# Designing a nanobody against a DUF3718 domain protein

How do we cover a surface where greasy side chains lie among positive charges and polar groups? A binder has to shield the former from water while offering partners to the latter. That is the problem posed by this patch of helices and loops on our target, a DUF3718 domain-containing protein from an unclassified Aliiglaciecola.

Here is the target: MIRKLFIILTFVMINVFYASNAKGDINTALNSLCAIVASDDYSNLQQKLTEMRTQYRLKLQHYYDGISCGGQSLIRTALLNEAHHTAQLLMKNLPKSKLTAPERDGKTLRQWINEKNLMGTPSSDVLSNQL

And here is our starting nanobody: QVQLQESGGGLVQAGGSLRLSCAASGTTDPILFMGWYRQAPGKEREFVAAILSDGDLDYADSVKGRFTISRDNAKNTVYLQMNSLKPEDTAVYYCAVIVLNRGTPQLYEYWGQGTQVTVSS

The predicted pose of the binder on its target:
């Protein structure tokens, strides 16, 4: 009886794990993206971006413009918090045309970095390396 | 709330064609994804095709070159043109739409009631 329960638990745990990652984790990820990015949590960010692609077939470029963190884009949030690893991951997952285009306030990332006196910082070097 | 109106299914001979449509209404939030999944009896629901908010097209390998997805933005309607149909395409086809609420960002997933497509030998 114990051996049968252990084997059943092993297979059930694997199946439950995959099922529980479907929708609840994605909505939690979207609600917490601002905090994940601001805290430079590269590994959690990578996991959430992958879940969006595999579970919902959405790339970052599809929902990037829809996310605001206190009025700032995800990349600006990373740069304001010196979150260089999440900044790099975000930029790597966006097309170059998105990185050079005006954001919601009409300013490009380059223009905004210059206005914030972030030129010559590790954060601004991340953008230059991706362009 | 978002409502989906599906049409276009039916019975067709192998090698034939069908066109599905799905009209979305009841939202001003960005629609990130409009497309179809399908489910054959005794099988899991599988992705078929979608058009994304930036115009990107995504197709399952099994339908590439036979199915074409398109969108009429004025009607907020997506179309799936299904050509060279095979008996393996027999399934219930479900329209799926993903909306991003921009306030506190949350995904909202909406599903149609399903449209039967039957391809006979």
């Amino acid at each position: 009886m114990i051996r049968k329960l252990f084997i059943i638990l092993t297979f059930v745990m694997i199946n439950v794990f995959y099922a529980s990652n479907a929708k609840g984790d994605i909505n939690t990820a979207l609600n917490s993206l601002c905090a994940i990015v601001a805290s430079d949590d590269y590994s959690n960010l990578q996991q959430k971006l992958t879940e969006m692609r595999t579970q919902y077939r959405l790339k970052l470029q599809h929902y990037y413009d829809g996310i605001s963190c206190g009025g700032q884009s995800l990349i600006r949030t990373a740069l304001l918090n010196e979150a260089h690893h999440t900044a790099q991951l975000l930029m790597k997952n966006l097309p170059k045309s998105k990185l050079t285009a005006p954001e919601r306030d009409g300013k490009t990332l380059r223009q905004w970095i210059n206005e914030k006196n972030l030129m010559g910082t590790p954060s601004s070097d991340v953008l230059s390396n991706q362009l | 709330q978002v409502q989906l109106q599906e049409s276009g299914g039916g019975l067709v001979q192998a090698g034939g064609s069908l066109r599905l449509s799905c009209a979305a209404s009841g939202t001003t939030d960005p629609i990130l994804f409009m497309g179809w999944y399908r489910q054959a009896p005794g099988k899991e629901r599988e992705f078929v095709a979608a058009i994304l908010s930036d115009g990107d097209l995504d197709y399952a390998d099994s339908v590439k070159g036979r199915f074409t997805i398109s969108r009429d933005n004025a009607k907020n309607t997506v179309y799936l043109q299904m050509n060279s149909l095979k008996p393996e395409d027999t399934a219930v086809y479900y329209c799926a739409v993903i909306v991003l609420n921009r306030g506190t960002p949350q995904l909202y997933e909406y599903w149609g009631q399903g449209t039967q497509v039957t391809v006979s030998s």

Every structure and every effect on binding comes from a computational prediction, and nothing is measured. Numbering runs sequentially along each chain, without an antibody scheme.

At the start, the binder's Leu32 and Ile98 rest on target Leu58, and its Phe47 and Asp58 engage target Arg57. CDR2 meets the target around His62, while CDR3 reaches target Ile26, Asn27 and Leu30. Each mutant is built from, and compared with, the best design so far, which we call the current lead. Mutated residues always belong to the binder, and the partners they touch belong to the target.

1. We begin with Leu32Ala, Phe33Lys, Asp54Asn and Leu107Phe. In CDR1, Leu32 rests on Leu58, and Phe33 grazes Tyr56, Arg57 and Leu58. Asp54 in CDR2 hydrogen-bonds to Gln61 and His62, while Leu107 in CDR3 covers Ile26 and Leu30 and makes a backbone hydrogen bond to Asn27. The result is a large predicted loss. The binder shifts, and although Lys33 bonds to the Tyr56 backbone and Phe107 adds Tyr63, binder Ala32 and Ile98 leave Leu58 and Asn54 loses its hydrogen bonds. The new contacts probably cannot repay those losses.

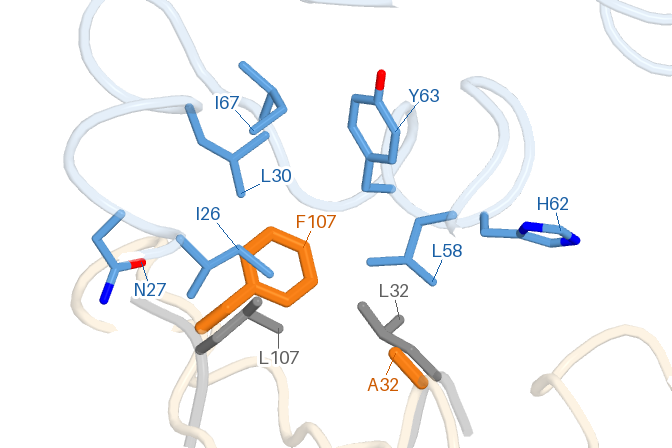
Leu107Phe and Leu32Ala near target Ile26, Leu30 and Leu58, with old side chains gray, new ones orange and target residues blue. These views use one predicted model apiece and draw its polar contacts as dashes; the text goes by what most predictions agree on, which may be fewer bonds.

2. Next come Asp54Thr, Asp58Glu, Thr104His and Pro105His. Asp54 bonds to Gln61 and His62, and Asp58, also in CDR2, forms a salt bridge with Arg57. In CDR3, Thr104 has no steady partner and Pro105 brushes Leu30 and Asn31. This set is computed to be strongly unfavorable. No reliable pose emerges, so we can only suspect that the aspartates' charge or reach matters.

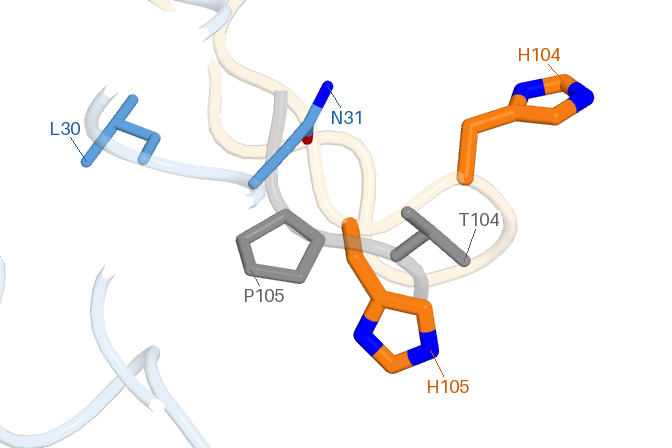
Pro105His and Thr104His near target Leu30 and Asn31, with the designs superimposed.

3. Now consider Leu32Phe with Ser53Pro. Leu32 sits against Leu58, and Ser53 in CDR2 just reaches His62. The pair is predicted to be severely deleterious. The binder cannot be placed with confidence; the ring may crowd Leu58, or proline may distort CDR2.

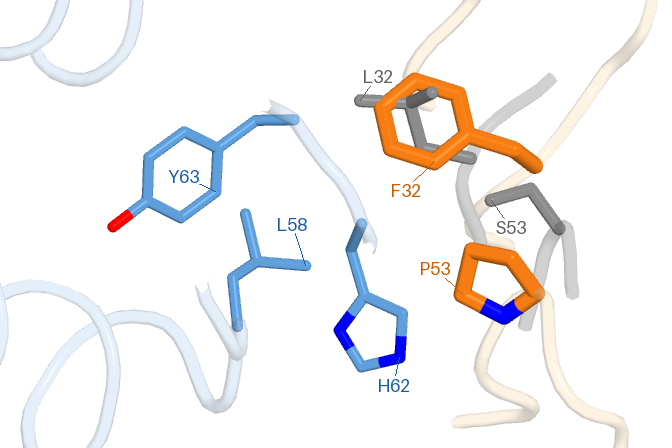
Leu32Phe and Ser53Pro beside target Leu58, His62 and Tyr63.

4. Leu52Asp and Leu107Lys turn two leucines into charged residues. Leu52 in CDR2 lies against His62, and Leu107 against Ile26 and Leu30. We get a large predicted loss. In a different pose, Asp52 still contacts His62, but Lys107 only skims Asn27. A charged amine is plausibly a poor match for the hydrophobic helix face that leucine covers.

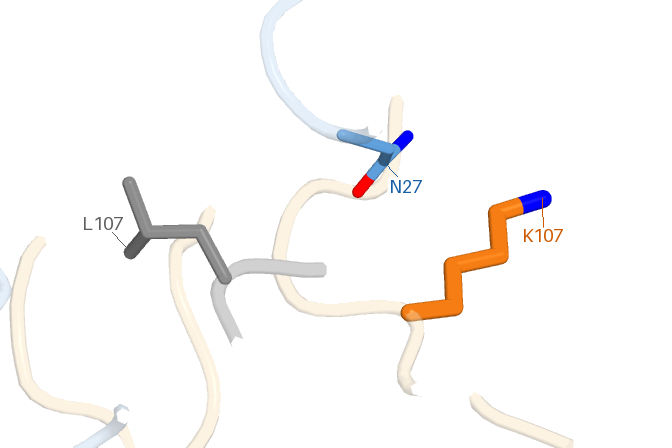
Leu107Lys near target Asn27, with the designs superimposed.

5. Within CDR3, we try Ile98Asp and Arg102Gln. Ile98 leans on Leu58, while Arg102 has no regular partner. The change is computed to be highly unfavorable, and the pose is uncertain. The cost of burying a carboxylate against leucine is a likely cause, though the two mutations are not separated.

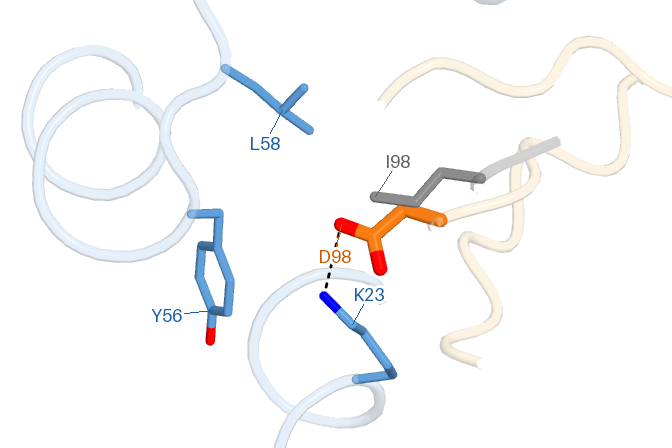
Ile98Asp with target Lys23, Tyr56 and Leu58.

6. This mutant combines Ser53His, Asp54His, Gln106Ser and Leu107Ile. Ser53 grazes His62, Asp54 bonds to Gln61 and His62, Gln106 brushes Asn27 and Asn31, and Leu107 covers Ile26 and Leu30. The predicted loss is large. The binder shifts, with Ile107 keeping the leucine's contacts and His53 bonding to the His62 backbone. His54 lacks the aspartate's hydrogen bonds, which may be the costlier change.

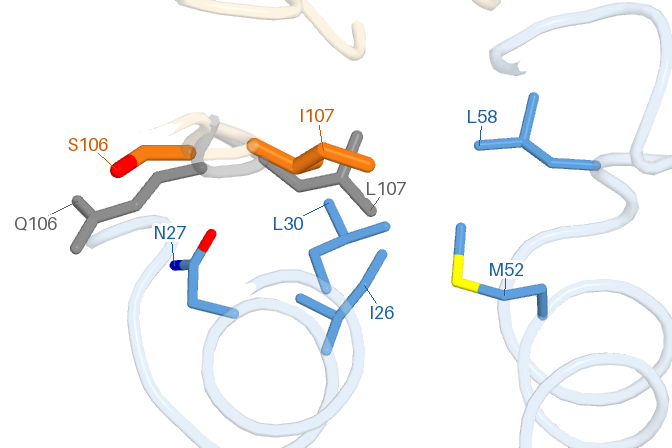
Leu107Ile and Gln106Ser near target Ile26, Asn27 and Leu30, with the designs superimposed.

7. Take Phe33Leu and Gln106Arg. Phe33 lightly touches Tyr56, Arg57 and Leu58, as Gln106 does Asn27 and Asn31. The pair is predicted to be beneficial, and this mutant becomes the current lead. Leu33 settles against Arg57 and Leu58, and Arg106 lies along Asn27. Both glancing contacts become real packing, perhaps because leucine fits more closely and arginine reaches farther, but we cannot divide the credit.

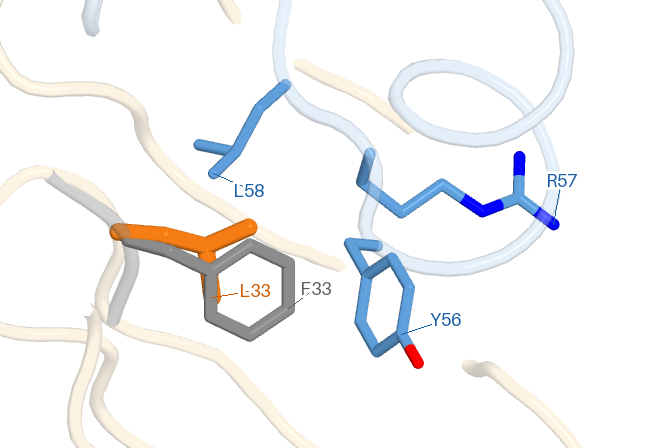
Phe33Leu beside target Tyr56, Arg57 and Leu58, with the designs superimposed.

8. From there, we make Ile31Val and Leu100Phe along with two reversions, Leu33Phe and Arg106Gln. Ile31 has no steady partner, Leu100 grazes Gly66, Leu33 contacts Arg57 and Leu58, and Arg106 contacts Asn27. This gives a predicted loss. Phe33 and Gln106 keep those partners and Phe100 rests on Gly66, but binder Leu32 comes off Leu58. Poorer coverage of that leucine may explain the result.

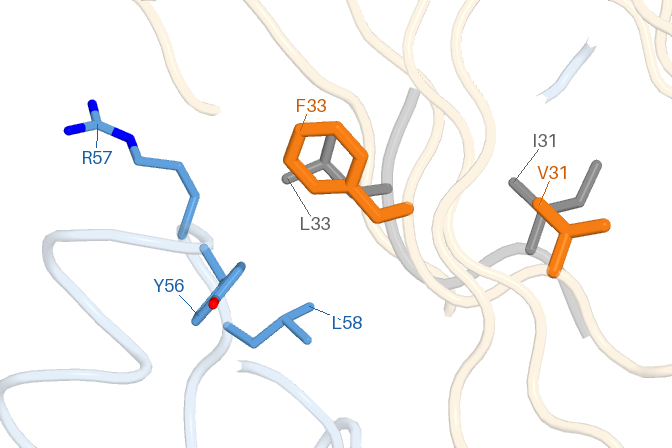
Leu33Phe and Ile31Val with target Tyr56, Arg57 and Leu58.

9. What about Asp58Gln with Gly103Phe? Asp58 pairs with Arg57, and Gly103 in CDR3 makes no consistent contact. The mutant is computed to be unfavorable. Gln58 lies against Arg57 and bonds to its backbone, Phe103 brushes target Arg104, and binder Leu32 loses Leu58. A neutral amide seems an incomplete substitute for the salt bridge.

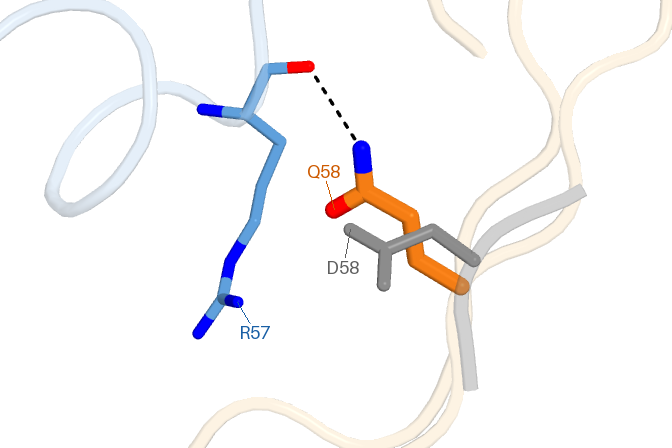
Asp58Gln beside target Arg57.

10. We turn to Asp54Pro and Glu109Gln. Asp54 bonds to Gln61 and His62, while Glu109 in CDR3 just reaches Tyr56. These are predicted to be deleterious. Gln109 still skims Tyr56, but Pro54 has no steady partner. Binder Asp56 trades its salt bridge with target Lys59 for hydrogen bonds to Gln61 and His62, and binder Leu32 leaves Leu58. One aspartate apparently fills in for another at the expense of its own pairing.

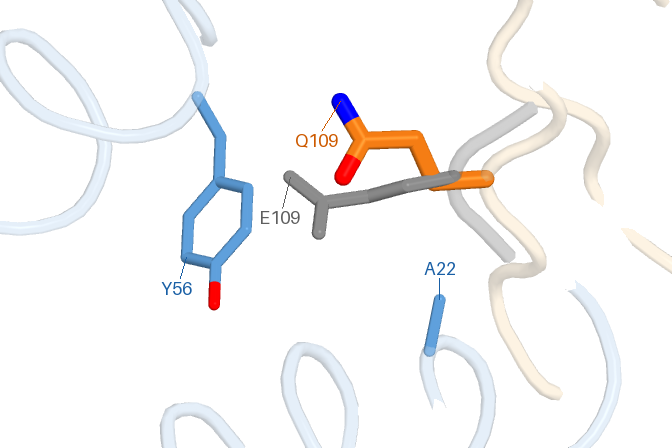
Glu109Gln with target Ala22 and Tyr56.

11. Here we have Leu32Tyr, Leu52Gly, Asp56Phe and Glu109Asp. In the current lead, Leu32 contacts Leu58 and His62, Leu52 rests on His62, Asp56 pairs with Lys59, and Glu109 grazes target Tyr56. A large predicted loss follows, without a trustworthy pose. Removing a packing side chain and a charge pair while enlarging position 32 may be too much to absorb.

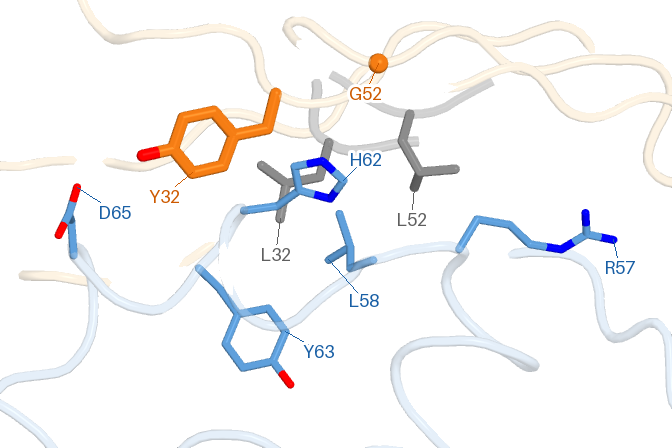
Leu32Tyr and Leu52Gly near target Arg57, Leu58 and His62.

12. The next set is Leu33Tyr, Asp54Ser, Asp56Tyr and Leu107Tyr. Leu33 contacts Arg57 and Leu58, the aspartates engage Gln61, His62 and Lys59, and Leu107 covers Ile26 and Leu30. It is computed to be very unfavorable. With the pose unresolved, we can only infer that bulky tyrosines, missing negative charges, or both are responsible.

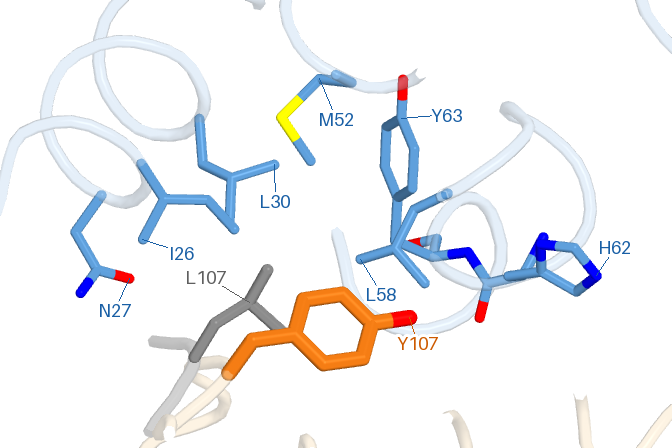
Leu107Tyr near target Ile26, Asn27 and Leu30, with the designs superimposed.

13. Now we make Ser53Leu, Asp54Glu, Pro105Ala and Arg106Ala. Ser53 brushes His62, Asp54 bonds to Gln61 and His62, Pro105 here rests on Ile67, and Arg106 lies along Asn27. Together they are predicted to be strongly deleterious. Glu54 bonds only to His62, Ala105 moves to Gly66, Ala106 hardly reaches Asn27, and binder Leu32 loses Leu58. Binder Glu109 gains Ile26, but that seems too little to offset the lost bonding and packing.

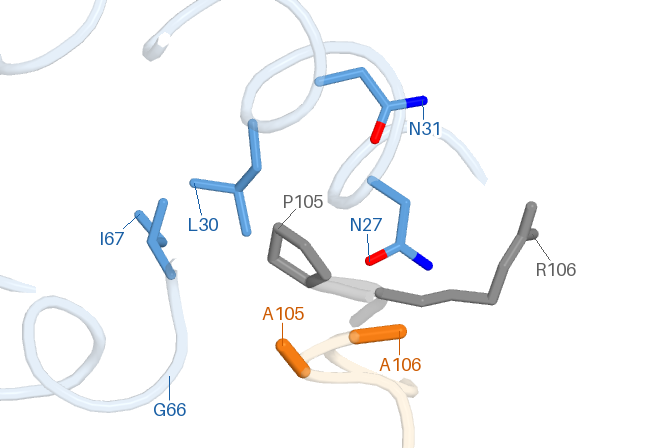
Pro105Ala and Arg106Ala with target Asn27, Gly66 and Ile67.

14. Leu32Gln and Leu100Tyr replace one leucine that contacts Leu58 and His62 and another that grazes Gly66. The outcome is a predicted loss. Tyr100 lies against Gly66, but Gln32 retains only a faint touch on His62. A polar amide probably suits target Leu58 less well than leucine does.

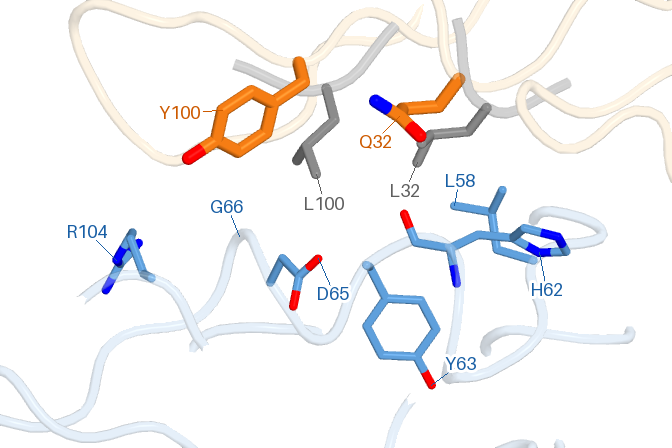
Leu100Tyr and Leu32Gln near target Leu58, His62 and Gly66.

15. Consider Leu52Trp, Leu100Ile, Arg106Leu and Glu109Trp. Leu52 sits on His62 and Arg106 on Asn27, while Leu100 and Glu109 skim Gly66 and Tyr56 respectively. We see a large predicted loss and no dependable pose. The tryptophans may be too big, but we have no contacts to confirm that.

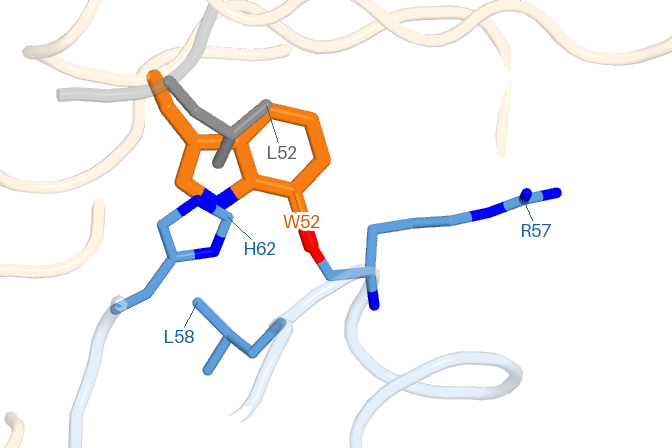
Leu52Trp with target Arg57, Leu58 and His62.

16. Ser53Phe and Asp54Ser alter neighbors in CDR2, where Ser53 grazes His62 and Asp54 bonds to Gln61 and His62. The pair is computed to be sharply unfavorable. Phe53 finds no steady partner, Ser54 bonds only to His62, and binder Leu32 slips off Leu58. A single hydroxyl may be unable to span both partners as the carboxylate does.

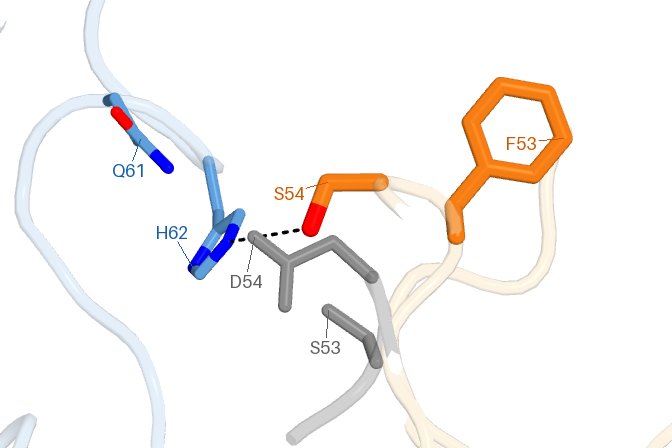
Asp54Ser and Ser53Phe beside target Gln61 and His62.

17. In CDR3, we combine Leu100Met, Gly103Val, Pro105Gly and Tyr108Asn. Leu100 brushes Gly66, Pro105 rests on Ile67, and the other two lack steady partners. This brings a predicted gain, and all four mutations enter the current lead. Met100 grazes Gly66, Gly105 skims Leu30 and Gly66, and Val103 and Asn108 remain unengaged. These contacts do not explain the gain, although a change in the loop's shape or flexibility might.

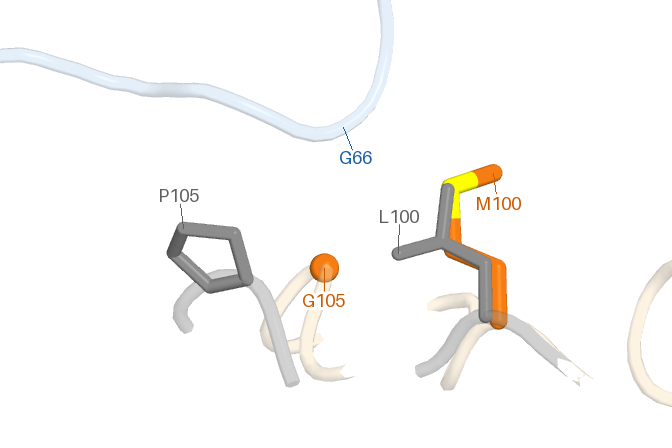
Pro105Gly and Leu100Met near target Gly66, with the designs superimposed.

18. We now pair Leu52Asp with Glu109Arg. Leu52 rests on His62, and Glu109 in this lead lies against Tyr56. The pair is predicted to be roughly neutral, so the current lead stays. Both contacts survive a shift in pose, and binder Asp52 and Asp54 form salt bridges with Lys59. Binder Leu32 gains His62 while Leu33 loses Leu58, so the new interactions may simply balance the lost packing.

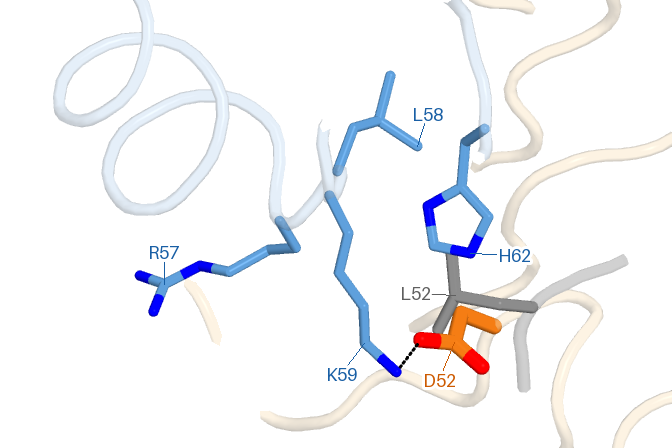
Leu52Asp with target Arg57, Leu58, Lys59 and His62.

Our best design is mutant 17, which carries Phe33Leu, Leu100Met, Gly103Val, Pro105Gly, Gln106Arg and Tyr108Asn. It shows a large predicted gain over the start, and its interface is modelled with confidence.

Here is its sequence: QVQLQESGGGLVQAGGSLRLSCAASGTTDPILLMGWYRQAPGKEREFVAAILSDGDLDYADSVKGRFTISRDNAKNTVYLQMNSLKPEDTAVYYCAVIVMNRVTGRLNEYWGQGTQVTVSS

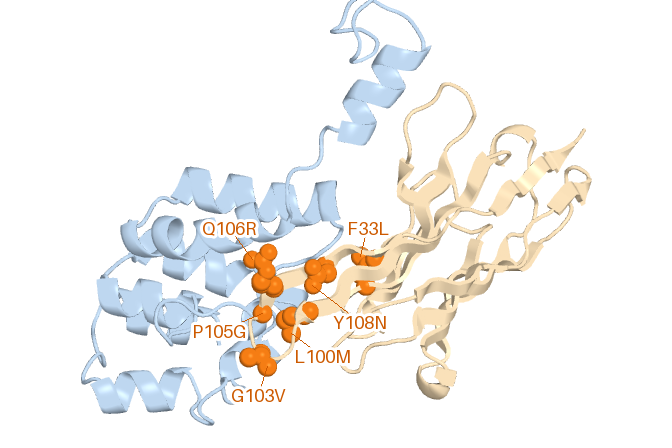
The whole final complex, with the target pale blue, the binder pale orange and side chains that differ from the start as orange spheres.

So what does this target want? Because the mutations come in groups, our reading of any single position is an inference. The predictions favor aliphatic side chains at the center: binder Leu32, Leu33 and Ile98 around target Leu58, and binder Leu107 on target Ile26 and Leu30, with its backbone bonded to Asn27.

Around that center, they favor aspartates in CDR2, with Asp54 bonding to target Gln61 and His62, Asp56 pairing with Lys59, and Asp58 with Arg57. Further packing comes from binder Phe47 on target Arg57, Leu52 on His62, Arg106 on Asn27, and Glu109 on Tyr56. Aspartate at 52 and arginine at 109 are tolerated together, and the loosely engaged parts of CDR3 leave room for change.

The predictions argue against charges at binder positions 98 and 107, against making Leu32 smaller, polar or aromatic, and against loading the interface with large rings. They also favor keeping the three aspartates, since every mutant that replaces one, even with a close relative, shows a predicted loss.